# Reading a nanobody interface with GTP cyclohydrolase

The target, GTP cyclohydrolase from Falsibacillus (possibly a single domain of it): MLIVDLDFKHPNQEMEQIHEQHLKFLKKYYENKTFMTSGPKLSANGGIIVAGNISRARLEEILKEDPYYQNGFMEFRIIEFSSTLVSSDIGVFFQEEIV

The starting nanobody: QVQLVESGGGLVQAGGSLRLSCAASGALSKFQIMTWFRQAPGKEREFVAAVTKILGSTTYLPSVKGRFTISRDNAKNTVYLQMSSLKPEDTAVYYCGGLKFLWSRPEKDVDYWGQGTQVTVSS

The two are predicted to dock like this:
């Protein structure tokens, strides 16, 4: 499992001008299920993306496609973890379909 | 200038239904998140629901989940709140809100507010 910790510059007119390009980037990776969920942090600036079924290296390449990253409005760090404890009700979401 | 105007409030009996509308006078397409909040007399303004533009993802206050549905019609520049199974505790002034940045917090970082519409649920 991969957690992406996002840091944004304060919203400004330049970021507003590329919002639609950023949304198209997000939509692409939600449609192929690389991104599982995302949203703003509640207690700090920035956001979180939960990603799965992907290598860290490939996820870094994907995040660099983001127009916000390419224009210097966003930085990210990736936190990789092993799901050694999983709730019985959601365990199927943490296993590959074949496994 | 963007203005948000709520309508559809009124008096309804407990167990009844009501649909609120929020019309944007400007470009609704500029709002990445649309929200509904409510404020009962003597209470703080409370988040009710949000909907995102690009994915249509929705978030609800737990006490209204399953009873309320937020939706967005970009062609009509309008956001809706369909309320069903209404209870007296749902009585409040309901406010529409808009956020321009997708990564803003829907519960805290609303950029534009409407004037509100009264909903009264009688016992």
């Amino acid at each position: 499992m991969l957690i992406v910790d996002l840091d944004f510059k304060h919203p400004n007119q330049e970021m507003e001008q590329i919002h639609e390009q950023h949304l198209k980037f997000l939509k692409k990776y939600y449609e192929n299920k690389t991104f599982m969920t995302s949203g703003p942090k509640l207690s700090a600036n920035g956001g979180i993306i939960v990603a799965g079924n992907i290598s860290r290296a490939r996820l870094e390449e994907i995040l660099k496609e983001d127009p916000y990253y390419q224009n210097g409005f966003m930085e990210f760090r990736i936190i990789e973890f092993s799901s050694t404890l999983v709730s019985s009700d959601i365990g199927v979401f943490f296993q590959e379909e074949i496994v | 200038q963007v203005q948000l105007v709520e309508s559809g409030g009124g008096l309804v009996q407990a167990g009844g239904s009501l649909r609120l509308s929020c019309a944007a006078s400007g470009a609704l397409s500029k709002f990445q998140i649309m929200t509904w909040f409510r404020q009962a007399p003597g209470k703080e303004r409370e988040f009710v629901a949000a909907v995102t533009k690009i994915l249509g993802s929705t978030t609800y206050l737990p006490s209204v989940k399953g009873r309320f549905t937020i939706s967005r019609d970009n062609a009509k520049n309008t956001v809706y709140l369909q309320m069903s199974s209404l209870k007296p505790e749902d009585t409040a002034v309901y406010y529409c809100g808009g956020l321009k940045f997708l990564w803003s917090r829907p519960e805290k970082d609303v950029d534009y507010w409407g004037q509100g519409t009264q909903v009264t649920v009688s016992s």

Residues are numbered sequentially along each chain, without an antibody numbering scheme. The target's site combines a helical face, including His19, Glu20, His22, Leu23, Leu26, Lys27 and Tyr30, with strand residues such as Leu6, Phe8, Pro40 and Ile49 and a loop carrying Leu42. The nanobody's CDR2 lies against the helical face, while CDR3 spans helix, strands and loop.

All structures and effects here come from computation, and none has been measured. Each mutant is made from, and compared with, the best design so far, called the baseline.

## 1. L102D

What happens when Leu102 in the binder's CDR3 becomes aspartate?

Result: Predicted affinity decreases sharply, and the baseline stands. Leu102 rests against the target's Leu23, whereas the mutant cannot be placed reliably on the target. A charge probably suits this greasy spot poorly, though no dependable structure shows it.

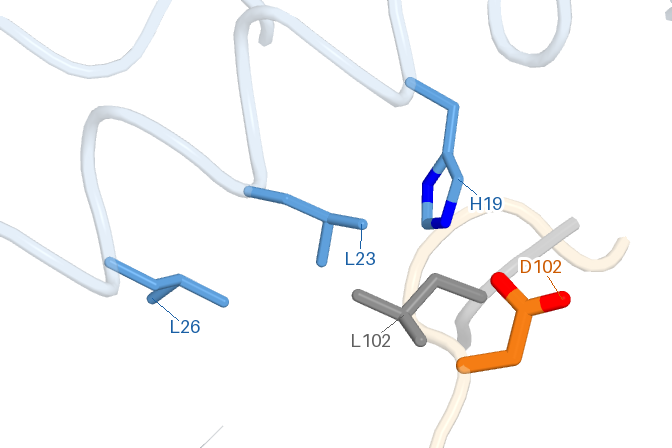
L102D beside target His19, Leu23 and Leu26, with the old side chain gray, the new one orange and target residues blue. The close-ups each come from a single predicted structure, whose polar contacts are dashed; some don't hold up in repeat predictions, and the text doesn't count them.

## 2. I54L

How does leucine compare with isoleucine at CDR2 position 54?

Result: The swap is predicted to improve binding and enters the baseline. Ile54 contacts target Leu23 and Lys27; Leu54 contacts Leu23 and Leu26. Moving the branch farther from the backbone seems to let it reach more of the helix's hydrophobic face. Elsewhere, binder Phe101 loses contact with His19.

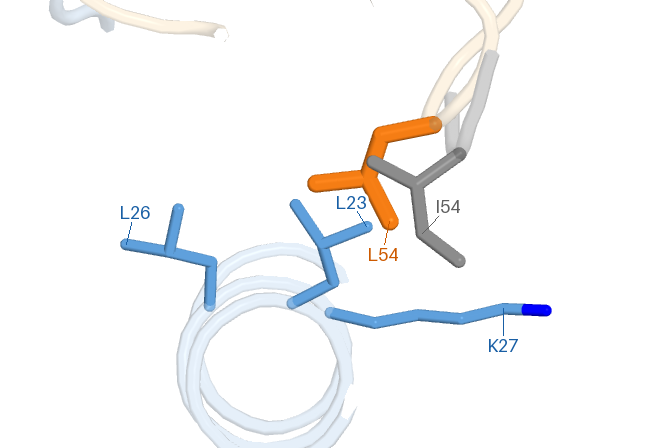
I54L with target Leu23, Leu26 and Lys27.

## 3. P106I

What does isoleucine do in place of CDR3's Pro106?

Result: Predicted affinity is about the same, so proline stays. Pro106 only grazes target Pro40, and Ile106 finds no lasting partner. Binder Phe101 regains its contact with His19, to no evident benefit.

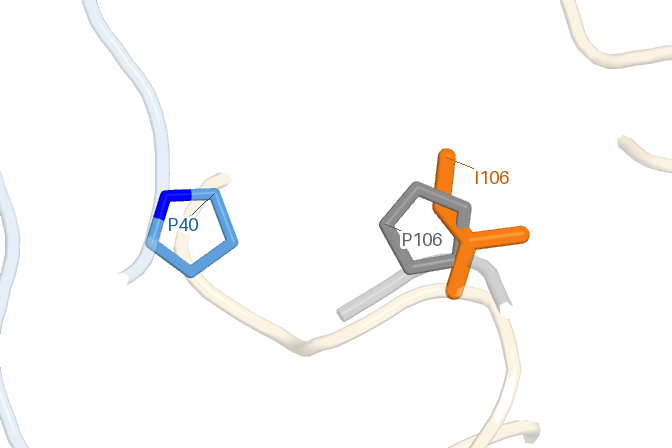
P106I with target Pro40.

## 4. S104A

What follows from removing the hydroxyl of CDR3's Ser104?

Result: The predicted effect is neutral, and serine is kept. Both small side chains just brush target Pro40, suggesting that the hydroxyl contributes little.

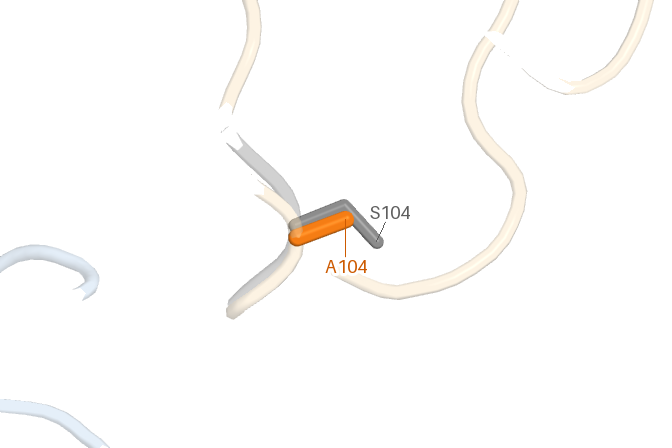
S104A, with no target residue near enough to be drawn.

## 5. L102E

How does glutamate fare at binder position 102?

Result: The mutant is far less likely to bind, by the model, and is dropped. In this baseline, Leu102 lightly touches target His19, Leu23 and Leu26. Glu102 hydrogen-bonds to His19 and His22 and lies against both leucines. The new bonds probably fail to repay the cost of stripping water from a carboxylate in hydrophobic surroundings.

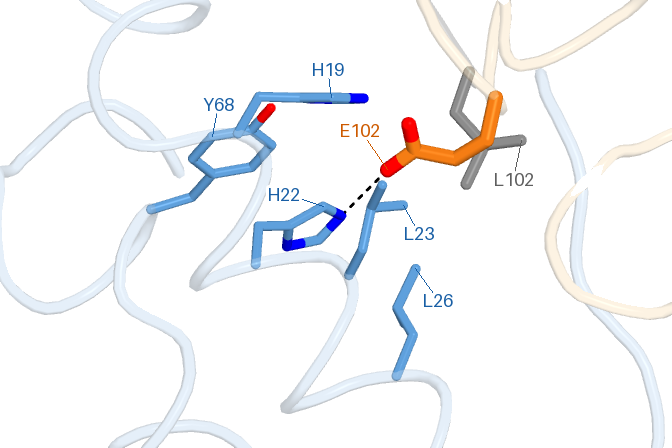
L102E among target His19, His22, Leu23, Leu26 and Tyr68.

## 6. R105N

What changes when CDR3's Arg105 is shortened to asparagine?

Result: Predicted binding holds steady, and arginine remains. Arg105 lies along target Pro40, Lys41 and Leu42 and hydrogen-bonds to the Leu42 backbone. Asn105 keeps only the interactions with Leu42, so arginine's reach and charge appear dispensable.

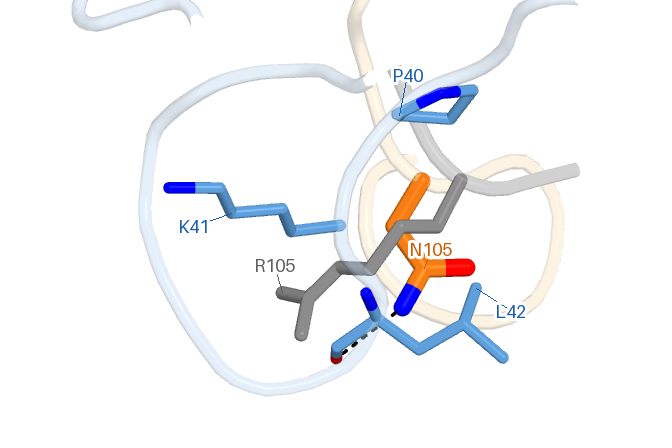
R105N with target Pro40, Lys41 and Leu42.

## 7. L102F

What is the effect of an aromatic ring at binder position 102?

Result: The swap is predicted to destabilize the complex, though less than either acid, and leucine stays. Phe102 presses against target Leu23 and Leu26, which leucine only skims, and binder Phe101 regains His19. These contacts do not explain the decline; the rigid ring may fit awkwardly.

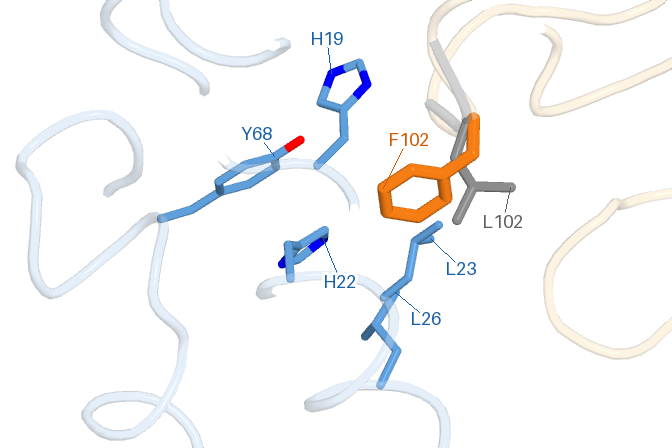
L102F among target His19, His22, Leu23, Leu26 and Tyr68.

## 8. F101E

What happens when CDR3's Phe101 gives way to glutamate?

Result: Predicted affinity hardly moves, and the baseline is unchanged. Phe101 contacts target Phe8, Pro11, Met15 and Tyr68. Glu101 gives up that packing and sits near the like charge of Glu16. Both changes would ordinarily be costly, so the contacts leave this tolerance unexplained.

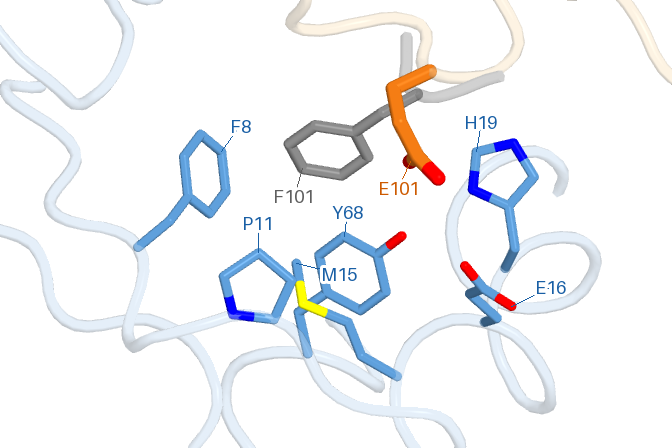
F101E with target Phe8, Pro11, Met15, Glu16, His19 and Tyr68.

## 9. Q32D

How does aspartate compare with Gln32 in CDR1?

Result: The predicted effect is positive, and Asp32 joins Leu54 in the baseline. Gln32 simply rests on target His19; Asp32 keeps that contact and adds a hydrogen bond. The short carboxylate is plausibly well placed to accept a bond from the histidine ring. Binder Phe101 meanwhile loses contact with Pro11.

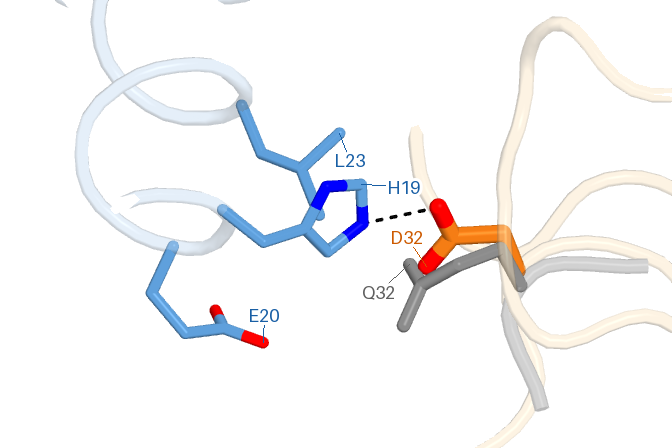
Q32D with target His19, Glu20 and Leu23.

## 10. W103L

What does exchanging CDR3's Trp103 for leucine do?

Result: It is predicted to impair binding severely, so tryptophan is retained. Trp103 nestles among target Leu6, Phe8, Leu26, Ser38, Gly39, Gly47 and Ile49 and hydrogen-bonds to His22. Leu103 reaches only Phe8, Gly39 and Pro40, and its side chain cannot form that bond. The pocket between helix and strands appears to need the broad indole ring.

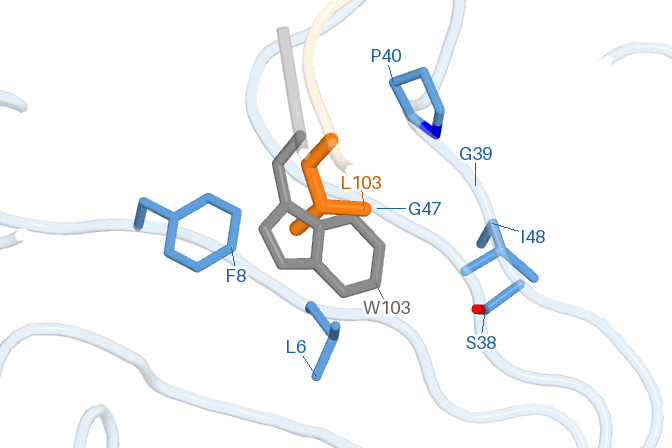
W103L with target Leu6, Phe8, Ser38, Gly39, Pro40, Gly47 and Ile48.

## 11. S104N

How does asparagine behave at binder position 104?

Result: Predicted affinity decreases steeply, and the swap is discarded. Where serine merely brushes target Pro40, Asn104 hydrogen-bonds to the backbones of Phe8, His10 and Gly46, bonds to Asn12 through its own backbone, and touches Asn45.

The whole binder shifts, however. Its Phe101 and Leu102 pick up Pro40 and Asn12, respectively, but Leu54 loses Leu26, Trp103 loses Leu26 and Ser38, and Asp32 approaches the like-charged Glu20. Since alanine is tolerated here, the larger side chain probably draws the binder out of its seat.

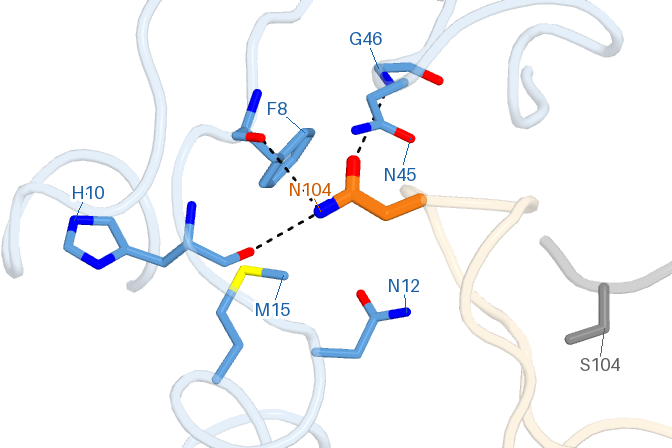
S104N, with the old binder laid onto the new pose, near target Phe8, His10, Asn12, Met15, Asn45 and Gly46.

## 12. F101P

What happens with proline at binder position 101?

Result: By the model, this mutant is much less likely to bind, and phenylalanine stays. Phe101 now contacts target Met15, while Pro101 makes no persistent contact. Glutamate also forfeits packing yet is tolerated, so the likelier cause is proline's constraint on the CDR3 backbone.

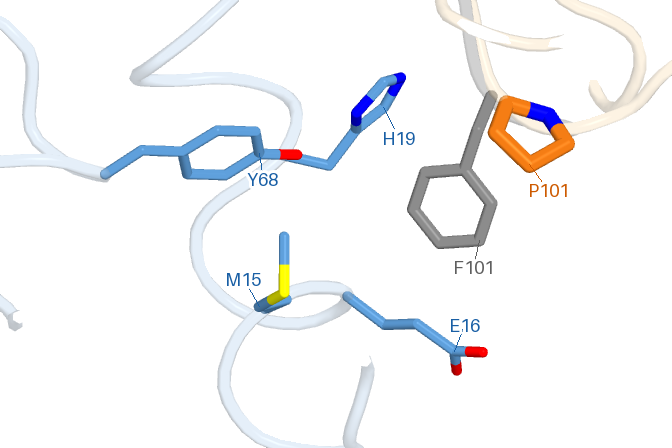
F101P with target Met15, Glu16, His19 and Tyr68.

## 13. F101W

What does tryptophan do at that same position?

Result: The swap is predicted to stabilize the complex, and the mutant becomes the baseline. Trp101 keeps phenylalanine's contact with target Met15, reaches Phe8 and hydrogen-bonds to Tyr68. A larger ring with an NH donor seems to suit this partly polar patch, even though binder Lys100 loses its salt bridge to Glu16.

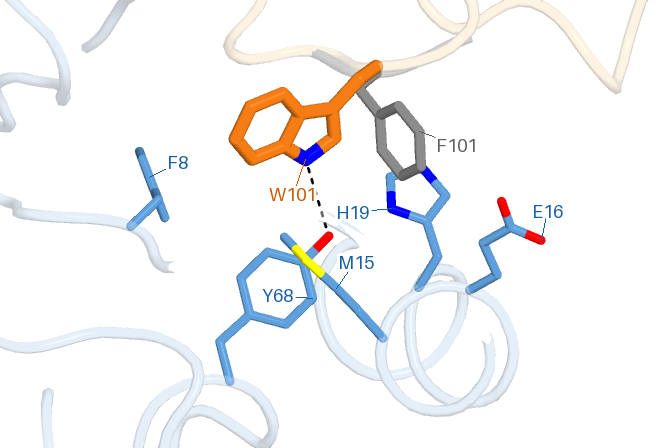
F101W with target Phe8, Met15, Glu16, His19 and Tyr68.

## 14. D32Y

How does tyrosine compare with the binder's Asp32?

Result: The predicted effect is negative, so aspartate remains. Tyr32 lies against target His19 and Leu23 and hydrogen-bonds to Glu20, but lacks aspartate's bond to His19. Binder Lys53 gains contact with Leu23, while Trp101 loses Met15 and Trp103 loses Leu26. The bulky ring may unsettle the packing of both tryptophans.

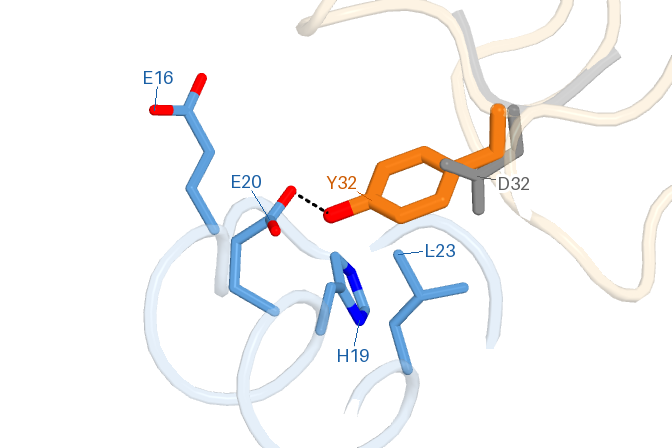
D32Y with target Glu16, His19, Glu20 and Leu23.

## 15. R105N

What does asparagine at binder position 105 do now that Asp32 and Trp101 are present?

Result: Predicted affinity is again essentially level, and arginine is kept. Asn105 still touches target Leu42, but lacks arginine's contact with Pro40 and, this time, the hydrogen bond to the Leu42 backbone. Even that bond therefore seems to matter little.

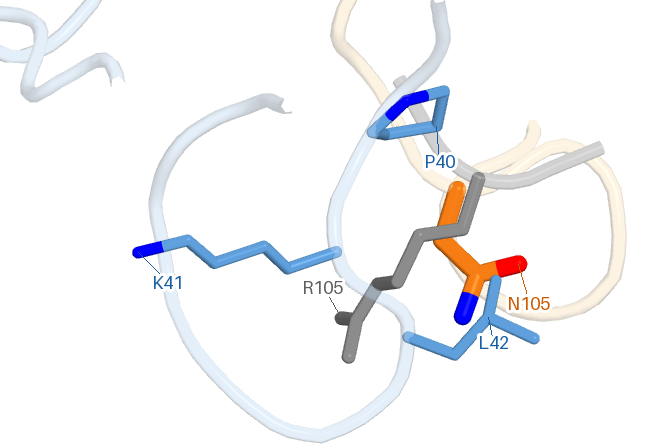
R105N beside target Pro40, Lys41 and Leu42.

## 16. E107A

What follows from trimming CDR3's Glu107 to alanine?

Result: No appreciable change in binding is predicted, and the baseline stands. Neither residue stays in contact with the target, which probably explains the indifference.

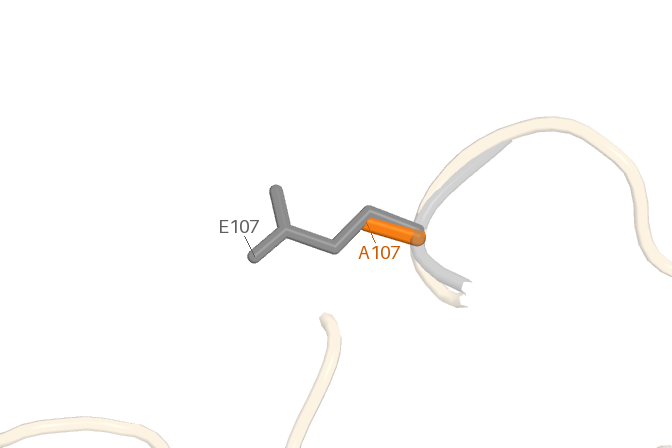
E107A, with no target residue within drawing range.

## What this target wants from a binder

The best design carries Q32D+I54L+F101W and is far more likely to bind than the starting nanobody, by the model, with a confidently predicted interface.

Its sequence: QVQLVESGGGLVQAGGSLRLSCAASGALSKFDIMTWFRQAPGKEREFVAAVTKLLGSTTYLPSVKGRFTISRDNAKNTVYLQMSSLKPEDTAVYYCGGLKWLWSRPEKDVDYWGQGTQVTVSS

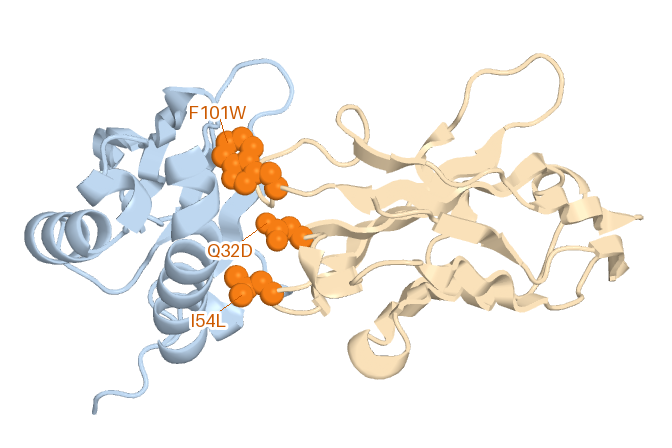
The final complex, with the target pale blue, the binder pale orange and side chains that differ from the start as orange spheres.

The predictions favor tryptophan at binder position 103, filling the pocket between helix and strands and bonding to target His22, and another at 101, meeting Phe8, Met15 and Tyr68. Along the helix they favor leucine at 54, against Leu23, Leu26 and Lys27, and a short hydrogen-bond acceptor, aspartate, at 32 facing His19. Binder Lys53 pairs with Glu20 and Leu55 rests on Tyr30, though neither is varied here.

Position 102 does best with leucine despite its light contacts, and 104 with a small residue. Positions 105 to 107 tolerate the swaps tried. The predictions argue against acids or phenylalanine at 102, proline at 101, a smaller aliphatic residue at 103, asparagine at 104 and tyrosine at 32. They favor new hydrogen bonds that leave the hydrophobic packing seated and keep charge away from the target's leucines.